The target is the large ribosomal subunit protein uL23 of Rickettsia akari: MSSYKYYDLIRKPIITEKTTNISEQNKYAFYVDKFAKKLTVKKAIEEIFKVKVKKVNILNVKGKKKTFKGITGTQINRKKAIVTLEKDHNIDFAGGIK

The starting design is an antibody Fv: VH: QVQLQESGPGLVKPSETLSLTCTVSGFSDDEYILHWVRQAPGKGLEWLGVIRDPDDTDYNTPFTSRLTISVDTSKNQFSLKLSSVTAADTAVYYCARMELLGNDHWGQGTLVTVSS VL: EIVLTQSPDFQSVTPKEKVTITCRASQSILVLLHWYQQKPDQSPKLLIKHAKTLESGIPSRFSGSGSGTDFTLTINSLEAEDAATYYCQQVISDLRTFGQGTKLEIK

Structure prediction before any mutation:
Amino acid sequence: MSSYKYYDLIRKPIITEKTTNISEQNKYAFYVDKFAKKLTVKKAIEEIFKVKVKKVNILNVKGKKKTFKGITGTQINRKKAIVTLEKDHNIDFAGGIK
Amino acid sequence: QVQLQESGPGLVKPSETLSLTCTVSGFSDDEYILHWVRQAPGKGLEWLGVIRDPDDTDYNTPFTSRLTISVDTSKNQFSLKLSSVTAADTAVYYCARMELLGNDHWGQGTLVTVSS
Amino acid sequence: EIVLTQSPDFQSVTPKEKVTITCRASQSILVLLHWYQQKPDQSPKLLIKHAKTLESGIPSRFSGSGSGTDFTLTINSLEAEDAATYYCQQVISDLRTFGQGTKLEIK
């Protein structure tokens, strides 16, 4: 395969009870593009959120069957990135805790 | 230097298929991500869909049954086909590279009128 | 489905005044919101990315703020050339959405 430039690398944040718990360890989860690499995800997160990233772990997530608006299909396989920030950096996934 | 140019017929009859192409230059050979957006006269912007590679497309929900977005990698040429058009599909159609991290690039847009 | 609601739909404005346009998302989109300017018969032009970051070449009188669900575009000393329609766009998901637009006209 030829180009590794991924302009929509970050597909969406994963906001669940489990991922909210890991944010206390400065870890944040995102679904990412199937071609995403650690370095490009690091650059994307740093640019978007204006934070420093310590490390990125990438793993595959298998798709499941779903019915969508009367059409049955299989969710495509996804990549998940677990992003660990440097000390004193954070991303507010909870949307404004008072 | 990135350049995008839409082309296609200016007039399409109701119930027929609207067919547009977007020719892209200044991108790397294997960068396939491209968005389509339209704007009805006097109305707002409406996102239609994106292609990220030949097998990876997403469409806005109202268009999932009528819209096809594709790429011919040998020509660096993207296509949009919208079937069963009505007057409501009259709009200026844009192709765009909307980069999350980087530069934003839009074509000039092409007006398509759906009329008898 | 993420819905973006802009306010106001339309505003008649006086040059050199401060103008504020808001965009509210139906759910949190973090800072993943872009602002576009569109003048008549032109393609949309990116002004602000990631809620607050000015795109290269955009005058400093434009600024953006907000996170989560509430976002603001501010023009600090409006100029006549700023008469345009402004759109917010969420970029948090694969499926992009635009707000309905805010049209600014010079009084």
């Amino acid at each position: 395969m030829s180009s590794y430039k991924y302009y929509d690398l970050i597909r969406k944040p994963i906001i669940t009870e489990k991922t909210t718990n890991i944010s206390e360890q400065n870890k944040y989860a995102f679904y990412v593009d199937k071609f995403a690499k650690k370095l490009t995800v690091k650059k994307a997160i740093e640019e978007i959120f204006k934070v420093k990233v310590k490390k990125v772990n990438i793993l595959n997530v298998k798709g499941k069957k779903k019915t969508f608006k009367g059409i049955t299909g299989t969710q495509i396989n996804r990549k998940k990135a677990i992003v660990t920030l440097e000390k004193d950096h954070n991303i507010d996934f909870a949307g404004g805790i008072k | 230097q990135v350049q995008l140019q839409e082309s296609g017929p200016g007039l399409v009859k109701p119930s027929e298929t609207l067919s547009l192409t977007c020719t892209v230059s200044g991108f790397s050979d294997d960068e396939y991500i491209l968005h389509w957006v339209r704007q009805a006269p006097g109305k707002g912007l409406e996102w239609l869909g994106v292609i990220r590679d030949p097998d990876d497309t997403d469409y806005n929900t109202p268009f999932t049954s009528r819209l096809t977005i594709s790429v011919d990698t040998s020509k660096n040429q993207f296509s949009l086909k919208l079937s069963s058009v009505t007057a409501a599909d009259t709009a200026v159609y844009y192709c765009a590279r909307m980069e999350l991290l980087g530069n934003d690039h839009w074509g000039q847009g092409t007006l398509v009128t759906v009329s008898s | 489905e993420i819905v973006l609601t802009q306010s106001p739909d339309f505003q008649s404005v006086t040059p050199k005044e401060k103008v504020t346009i808001t965009c509210r998302a139906s759910q949190s989109i973090l800072v993943l919101l872009h602002w576009y300017q569109q003048k008549p018969d032109q393609s949309p032009k990116l002004l602000i990315k990631h809620a607050k970051t000015l795109e290269s070449g955009i005058p400093s009188r434009f600024s953006g703020s907000g996170s989560g669900t509430d976002f603001t575009l501010t023009i600090n000393s409006l100029e006549a050339e700023d008469a345009a329609t402004y759109y917010c766009q969420q970029v948090i998901s694969d499926l992009r959405t635009f707000g309905q637009g805010t049209k600014l006209e010079i009084k």

Numbering is sequential along each chain. Binder residues carry the prefix VH or VL, and those without a prefix belong to the target. The site combines a nonpolar surface, including Ile10, Pro13, Ala44, Ile48, Phe49 and Phe93, with charged residues such as Asp8, Arg11, Asp33 and Glu47. In the starting design, CDR-H3 and the VL loops cover the nonpolar part, while VH Asp56 and VL Asp94 form salt bridges with Arg11. All structures and binding effects described here are predicted by a model, and experiments might show otherwise. Each variant is compared with the incumbent, the best design up to that point.

The first variant, VL I92F, is superior to the starting design by the score. In CDR-L3, VL Ile92 rests against Pro13, whereas the phenylalanine reaches both Pro13 and Ile15, which suggests that the larger ring buries more nonpolar surface. The pose also shifts, moving VL Leu32 from Ile48 to Pro13 and breaking the hydrogen bond from VH Glu31 to Tyr7. This variant becomes the incumbent.

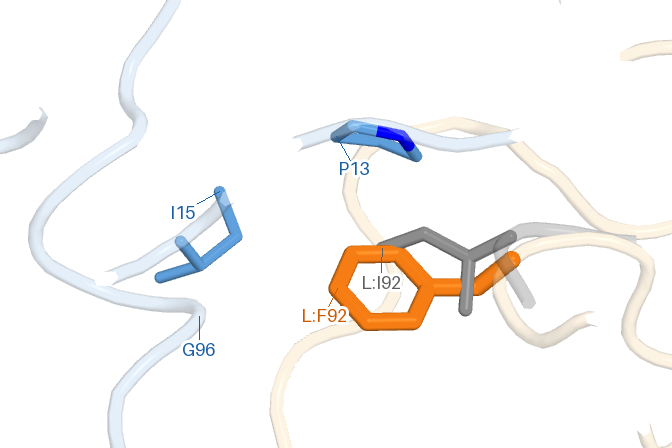
VL I92F beside Pro13, Ile15 and Gly96, with the old binder laid onto the new pose, the old side chain in gray, the new one in orange and target residues in blue. These views use one predicted model apiece and draw its polar contacts as dashes; only those that persist from model to model count as bonds in the text.

Combining VH T57L, L100D and G102A gives a far inferior score, and the model finds no reliable placement for the binder. In the incumbent, VH Thr57 only grazes Lys66 and VH Gly102 has no stable contact, but VH Leu100 in CDR-H3 lies against Ile10 and Ile48. A carboxylate would be costly to bury there, although the three edits cannot be separated.

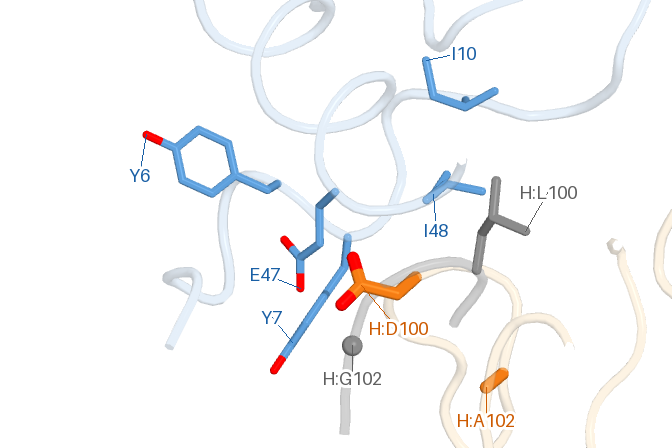
VH L100D and G102A, superposed on the incumbent's pose, with Tyr6, Tyr7, Ile10, Glu47 and Ile48.

VL L30V is inferior by the score. The CDR-L1 leucine spans Pro13, Phe49 and Phe93, while valine keeps the phenylalanines and loses the proline. As both side chains are nonpolar, the shorter reach of valine is the likely cause.

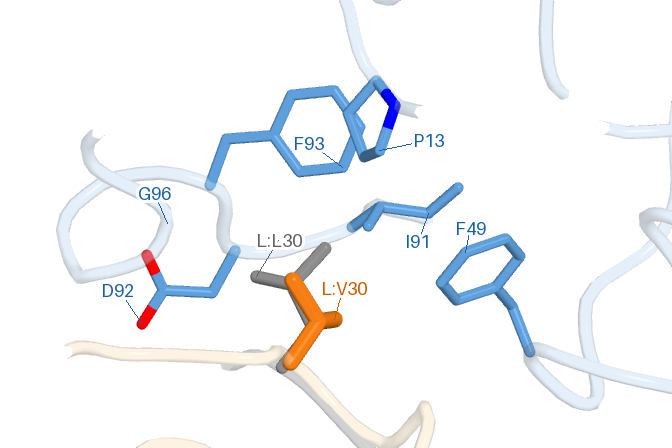
VL L30V among target residues including Pro13, Phe49 and Phe93.

With VH D55E, the score is essentially unchanged and the incumbent stays. VH Asp55 in CDR-H2 has no persistent partner, and the longer glutamate merely brushes Ile76. Keeping the same charge at the edge of the interface appears to matter little.

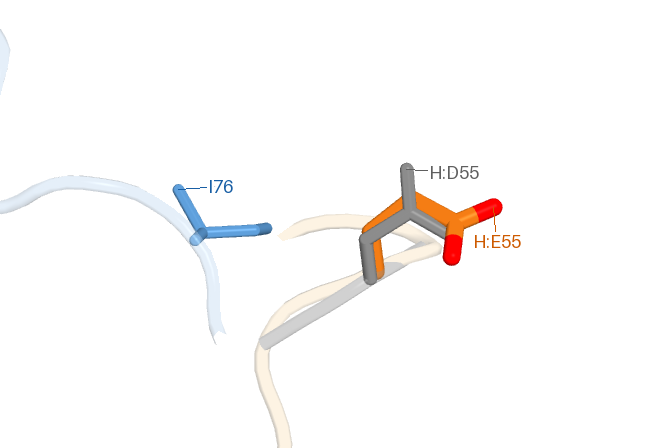
VH D55E near Ile76, with the old binder laid onto the new pose.

The variant carrying VH R52Y, VH D53G and VL V31A scores as far inferior and yields no dependable pose. It removes the like-charge pairing of VH Arg52 with Arg11, but also gives up the salt bridge from VH Asp53 to Lys34 and shortens VL Val31, which sits against Phe49. Those losses, or the flexibility that glycine adds to CDR-H2, could each contribute.

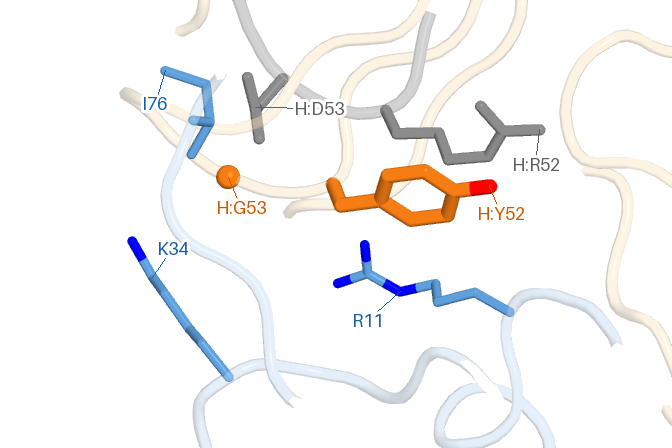
VH R52Y and D53G with Arg11, Lys34 and Ile76.

VH R52E, VH L101F and VL S28Y together are far inferior by the score. A glutamate might be expected to complement Arg11, but the complex is too uncertain to show whether it does. In the incumbent, VH Leu101 fits against Tyr6, Ala44 and Ile48, and VL Ser28 skims Gly95 and Gly96. An aromatic ring may be too bulky at either place.

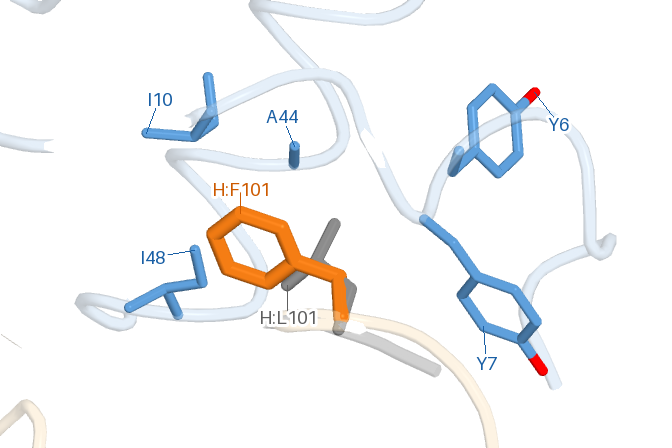
VH L101F, superposed on the incumbent's pose, with Tyr6, Tyr7, Ile10, Ala44 and Ile48.

For VH D56W, R97K and L101W, the score is again far inferior, with no settled binding mode. VH Asp56 can no longer pair with Arg11, and a large indole must fit where VH Leu101 meets Ala44 and Ile48. Either seems a likelier cause than the conservative edit at VH Arg97, which has no stable contact in the incumbent.

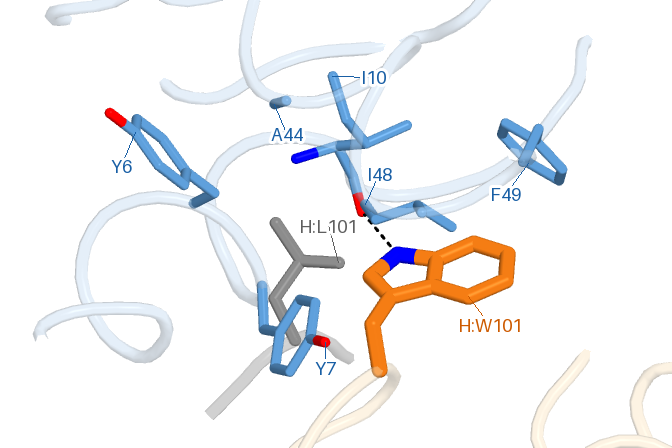
VH L101W with Tyr6, Tyr7, Ile10, Ala44, Ile48 and Phe49.

Pairing VH T57D with VH L100I proves inferior by the score. VH Asp57 turns a glancing contact with Lys66 into a salt bridge and a backbone hydrogen bond, while VH Ile100 keeps Ile48 but loses Ile10. One reading is that branching closer to the backbone spoils the fit of the leucine, and that the new polar contacts cannot compensate.

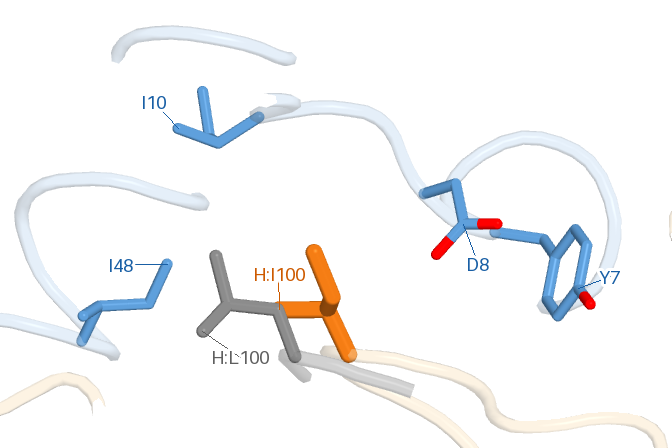
VH L100I with Tyr7, Asp8, Ile10 and Ile48.

VH D55M with VL D94K is far inferior by the score, and the binder cannot be placed with confidence. VH Asp55 has no lasting contact to lose, but VL Asp94 in CDR-L3 lightly touches Arg11, Lys12 and Arg78. A lysine among these basic residues would plausibly be repelled.

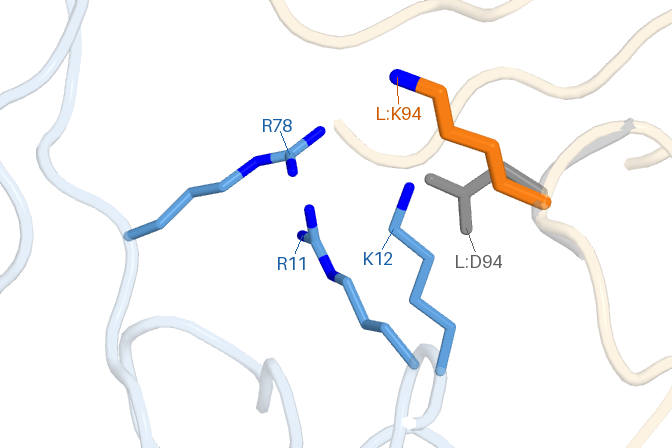
VL D94K, superposed on the incumbent's pose, with Arg11, Lys12 and Arg78.

A variant with VH R52Y, VH G102I and VL L30W receives a far inferior score and has no trustworthy pose. Tryptophan may overfill the space that VL Leu30 occupies between Pro13, Phe49 and Phe93. However, the contact of VH Arg52 with Arg11 is also altered, and replacing VH Gly102 could distort CDR-H3 even though the glycine has no steady partner.

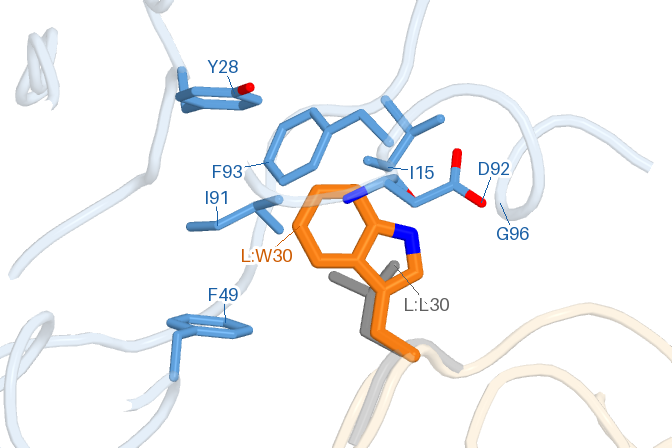
VL L30W, superposed on the incumbent's pose, with target residues including Ile15, Tyr28, Phe49 and Phe93.

The score ranks VH I33M, R52D and D55H, made together, as far inferior. In the incumbent, VH Ile33 lies against Asp8 and VH Arg52 against Arg11, while VH Asp55 is largely free. No reliable structure emerges to explain the result, but once more an acid near Arg11 is not enough to offset whatever is lost.

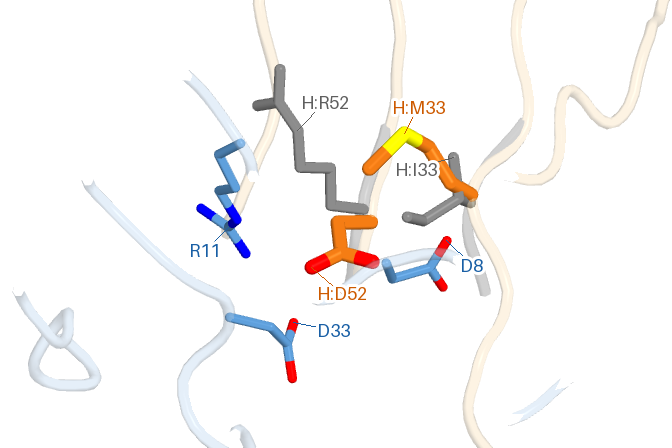
VH R52D and I33M, superposed on the incumbent's pose, with Asp8, Arg11 and Asp33.

VH E31Y, Y32Q and E99T make a variant that is superior by the score. Where VH Glu31 in CDR-H1 only grazes Tyr4, the tyrosine hydrogen-bonds to Asp33 and lies against both Asp33 and Phe35. In CDR-H3, VH Thr99 contacts Asp8 where the glutamate contacts Tyr7, and VH position 32 has no stable partner either way. Elsewhere, the framework residue VL Lys49 gains a salt bridge with Glu47. The new ring and the removal of negative charge near target aspartates may both help, though no edit is isolated. All three pass into the new incumbent.

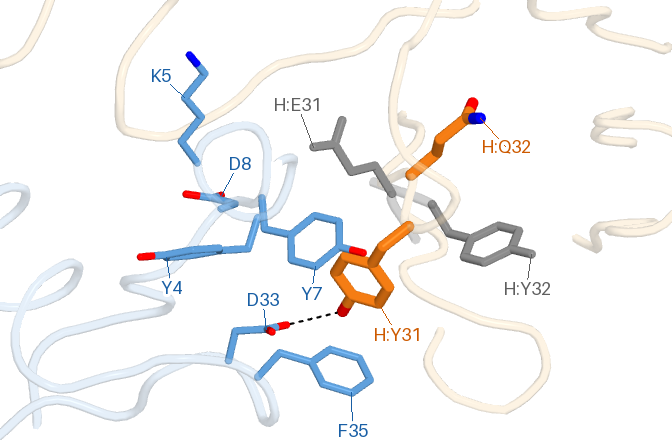
VH E31Y and Y32Q with Tyr4, Lys5, Tyr7, Asp8, Asp33 and Phe35.

Against this incumbent, VL V31T with L32G is far inferior by the score and leaves the pose unresolved. VL Val31 covers Phe49 and VL Leu32 covers Pro13. Adding a hydroxyl to one and deleting the side chain of the other probably erodes the nonpolar face of CDR-L1.

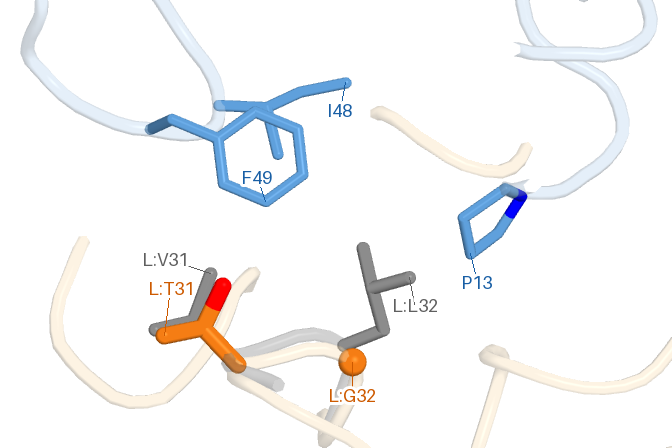
VL V31T and L32G, superposed on the incumbent's pose, with Pro13, Ile48 and Phe49.

The single edit VL L30F produces a far inferior score. The ring abandons Pro13, Phe49 and Phe93 and settles against Ile15. The disturbance extends to the other chain, where VH Tyr31 loses its hold on Asp33 and VH Leu101 loses Ala44. Taken with the valine result, this suggests a space fitted to leucine, in which an aromatic ring costs more than a shorter side chain.

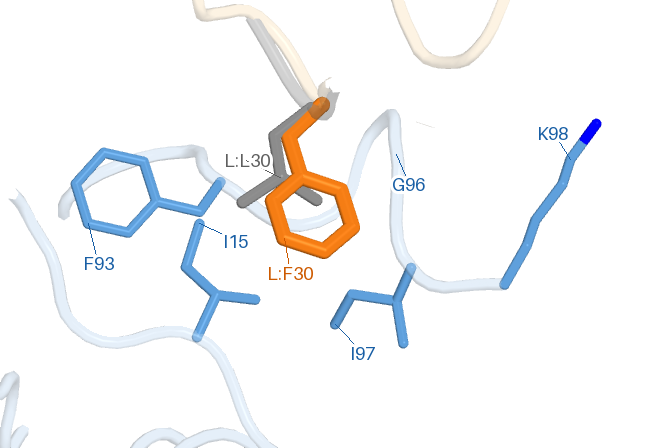
VL L30F with Ile15, Phe93, Gly96, Ile97 and Lys98, the old binder laid onto the new pose.

When VH D29F, VH Y59F and VL L32V are combined, the variant is far inferior by the score. VH position 29 has no regular contact before or after. VH Phe59 loses the contact that the tyrosine makes with Phe68, and VL Val32 no longer reaches Pro13. These losses may account for the decline, although an effect of VH Phe29 on loop shape cannot be excluded.

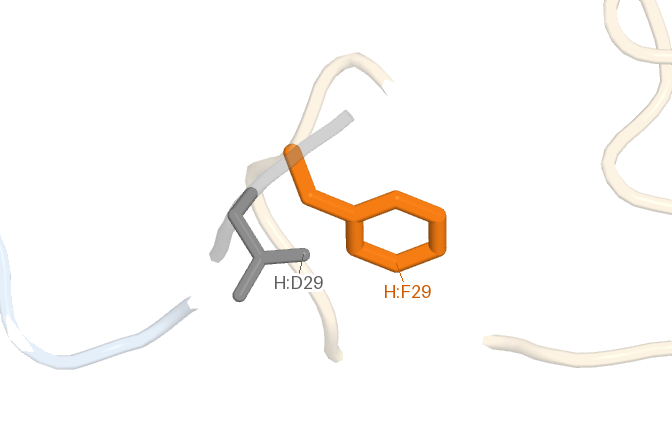
VH D29F, with the old binder laid onto the new pose and no target residue near enough to draw.

VH D53W with VL S93D is superior by the score. VL Ser93 has no stable partner, whereas the aspartate lies against Lys12, where negative charge should be welcome even without a salt bridge. VH Trp53 gives up the salt bridge to Lys34 and gains no steady contact, so the contacts do not explain any benefit from it. The pose shifts as well, moving VH Asp56 from Ile76 to Asn77. Both edits are carried forward, with their separate contributions unknown.

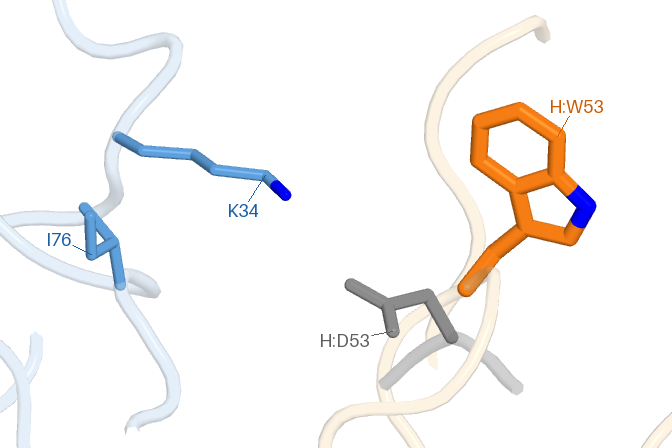
VH D53W with Lys34 and Ile76.

VH R52Y with D55W scores about level with the incumbent and is not retained. VH Tyr52 stays against Arg11 without the like charge, and VH Trp55 turns a faint contact with Gln75 into packing and a hydrogen bond. VH Leu100 also gains Asp8, but VL Asp94 loses its salt bridge with Arg11, so gains and losses may cancel. Since VH R52Y is tolerated here, the earlier variants containing it may have suffered mainly from their other edits.

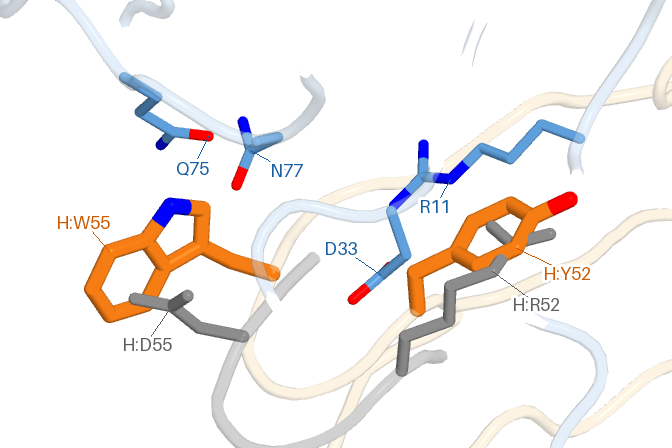
VH D55W and R52Y with Arg11, Asp33, Gln75 and Asn77.

The best design overall carries VH E31Y, Y32Q, D53W and E99T with VL I92F and S93D. It is far superior to the start by the score, and its interface is predicted with moderate confidence.

Its sequence is: VH: QVQLQESGPGLVKPSETLSLTCTVSGFSDDYQILHWVRQAPGKGLEWLGVIRWPDDTDYNTPFTSRLTISVDTSKNQFSLKLSSVTAADTAVYYCARMTLLGNDHWGQGTLVTVSS VL: EIVLTQSPDFQSVTPKEKVTITCRASQSILVLLHWYQQKPDQSPKLLIKHAKTLESGIPSRFSGSGSGTDFTLTINSLEAEDAATYYCQQVFDDLRTFGQGTKLEIK

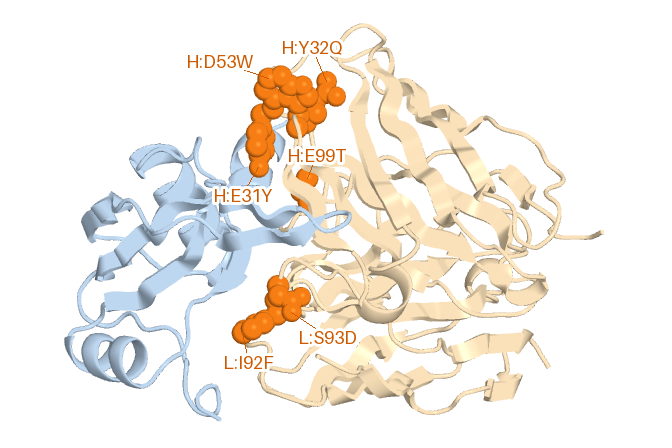
The whole final complex, with the target in pale blue, the binder in pale orange and the side chains that differ from the start as orange spheres.

The predictions favor a binder that covers the nonpolar surface of uL23 with closely fitted aliphatic side chains. The clearest case is VL Leu30 against Pro13, Phe49 and Phe93. Combined edits give less direct support to VL Val31 and VL Leu32 beside it, and to VH Leu100 and VH Leu101 around Ile10, Ala44 and Ile48. Aromatic rings are favored where they reach additional surface, as VL Phe92 does at Ile15 and VH Tyr31 appears to do at Asp33 and Phe35. Around the basic Arg11 and Lys12, the best model places acidic residues: VH Asp56, VH Asp58, VL Asp93 and VL Asp94. The predictions argue against shrinking, enlarging or charging the central leucines, and against removing or reversing the negative charges that face Arg11.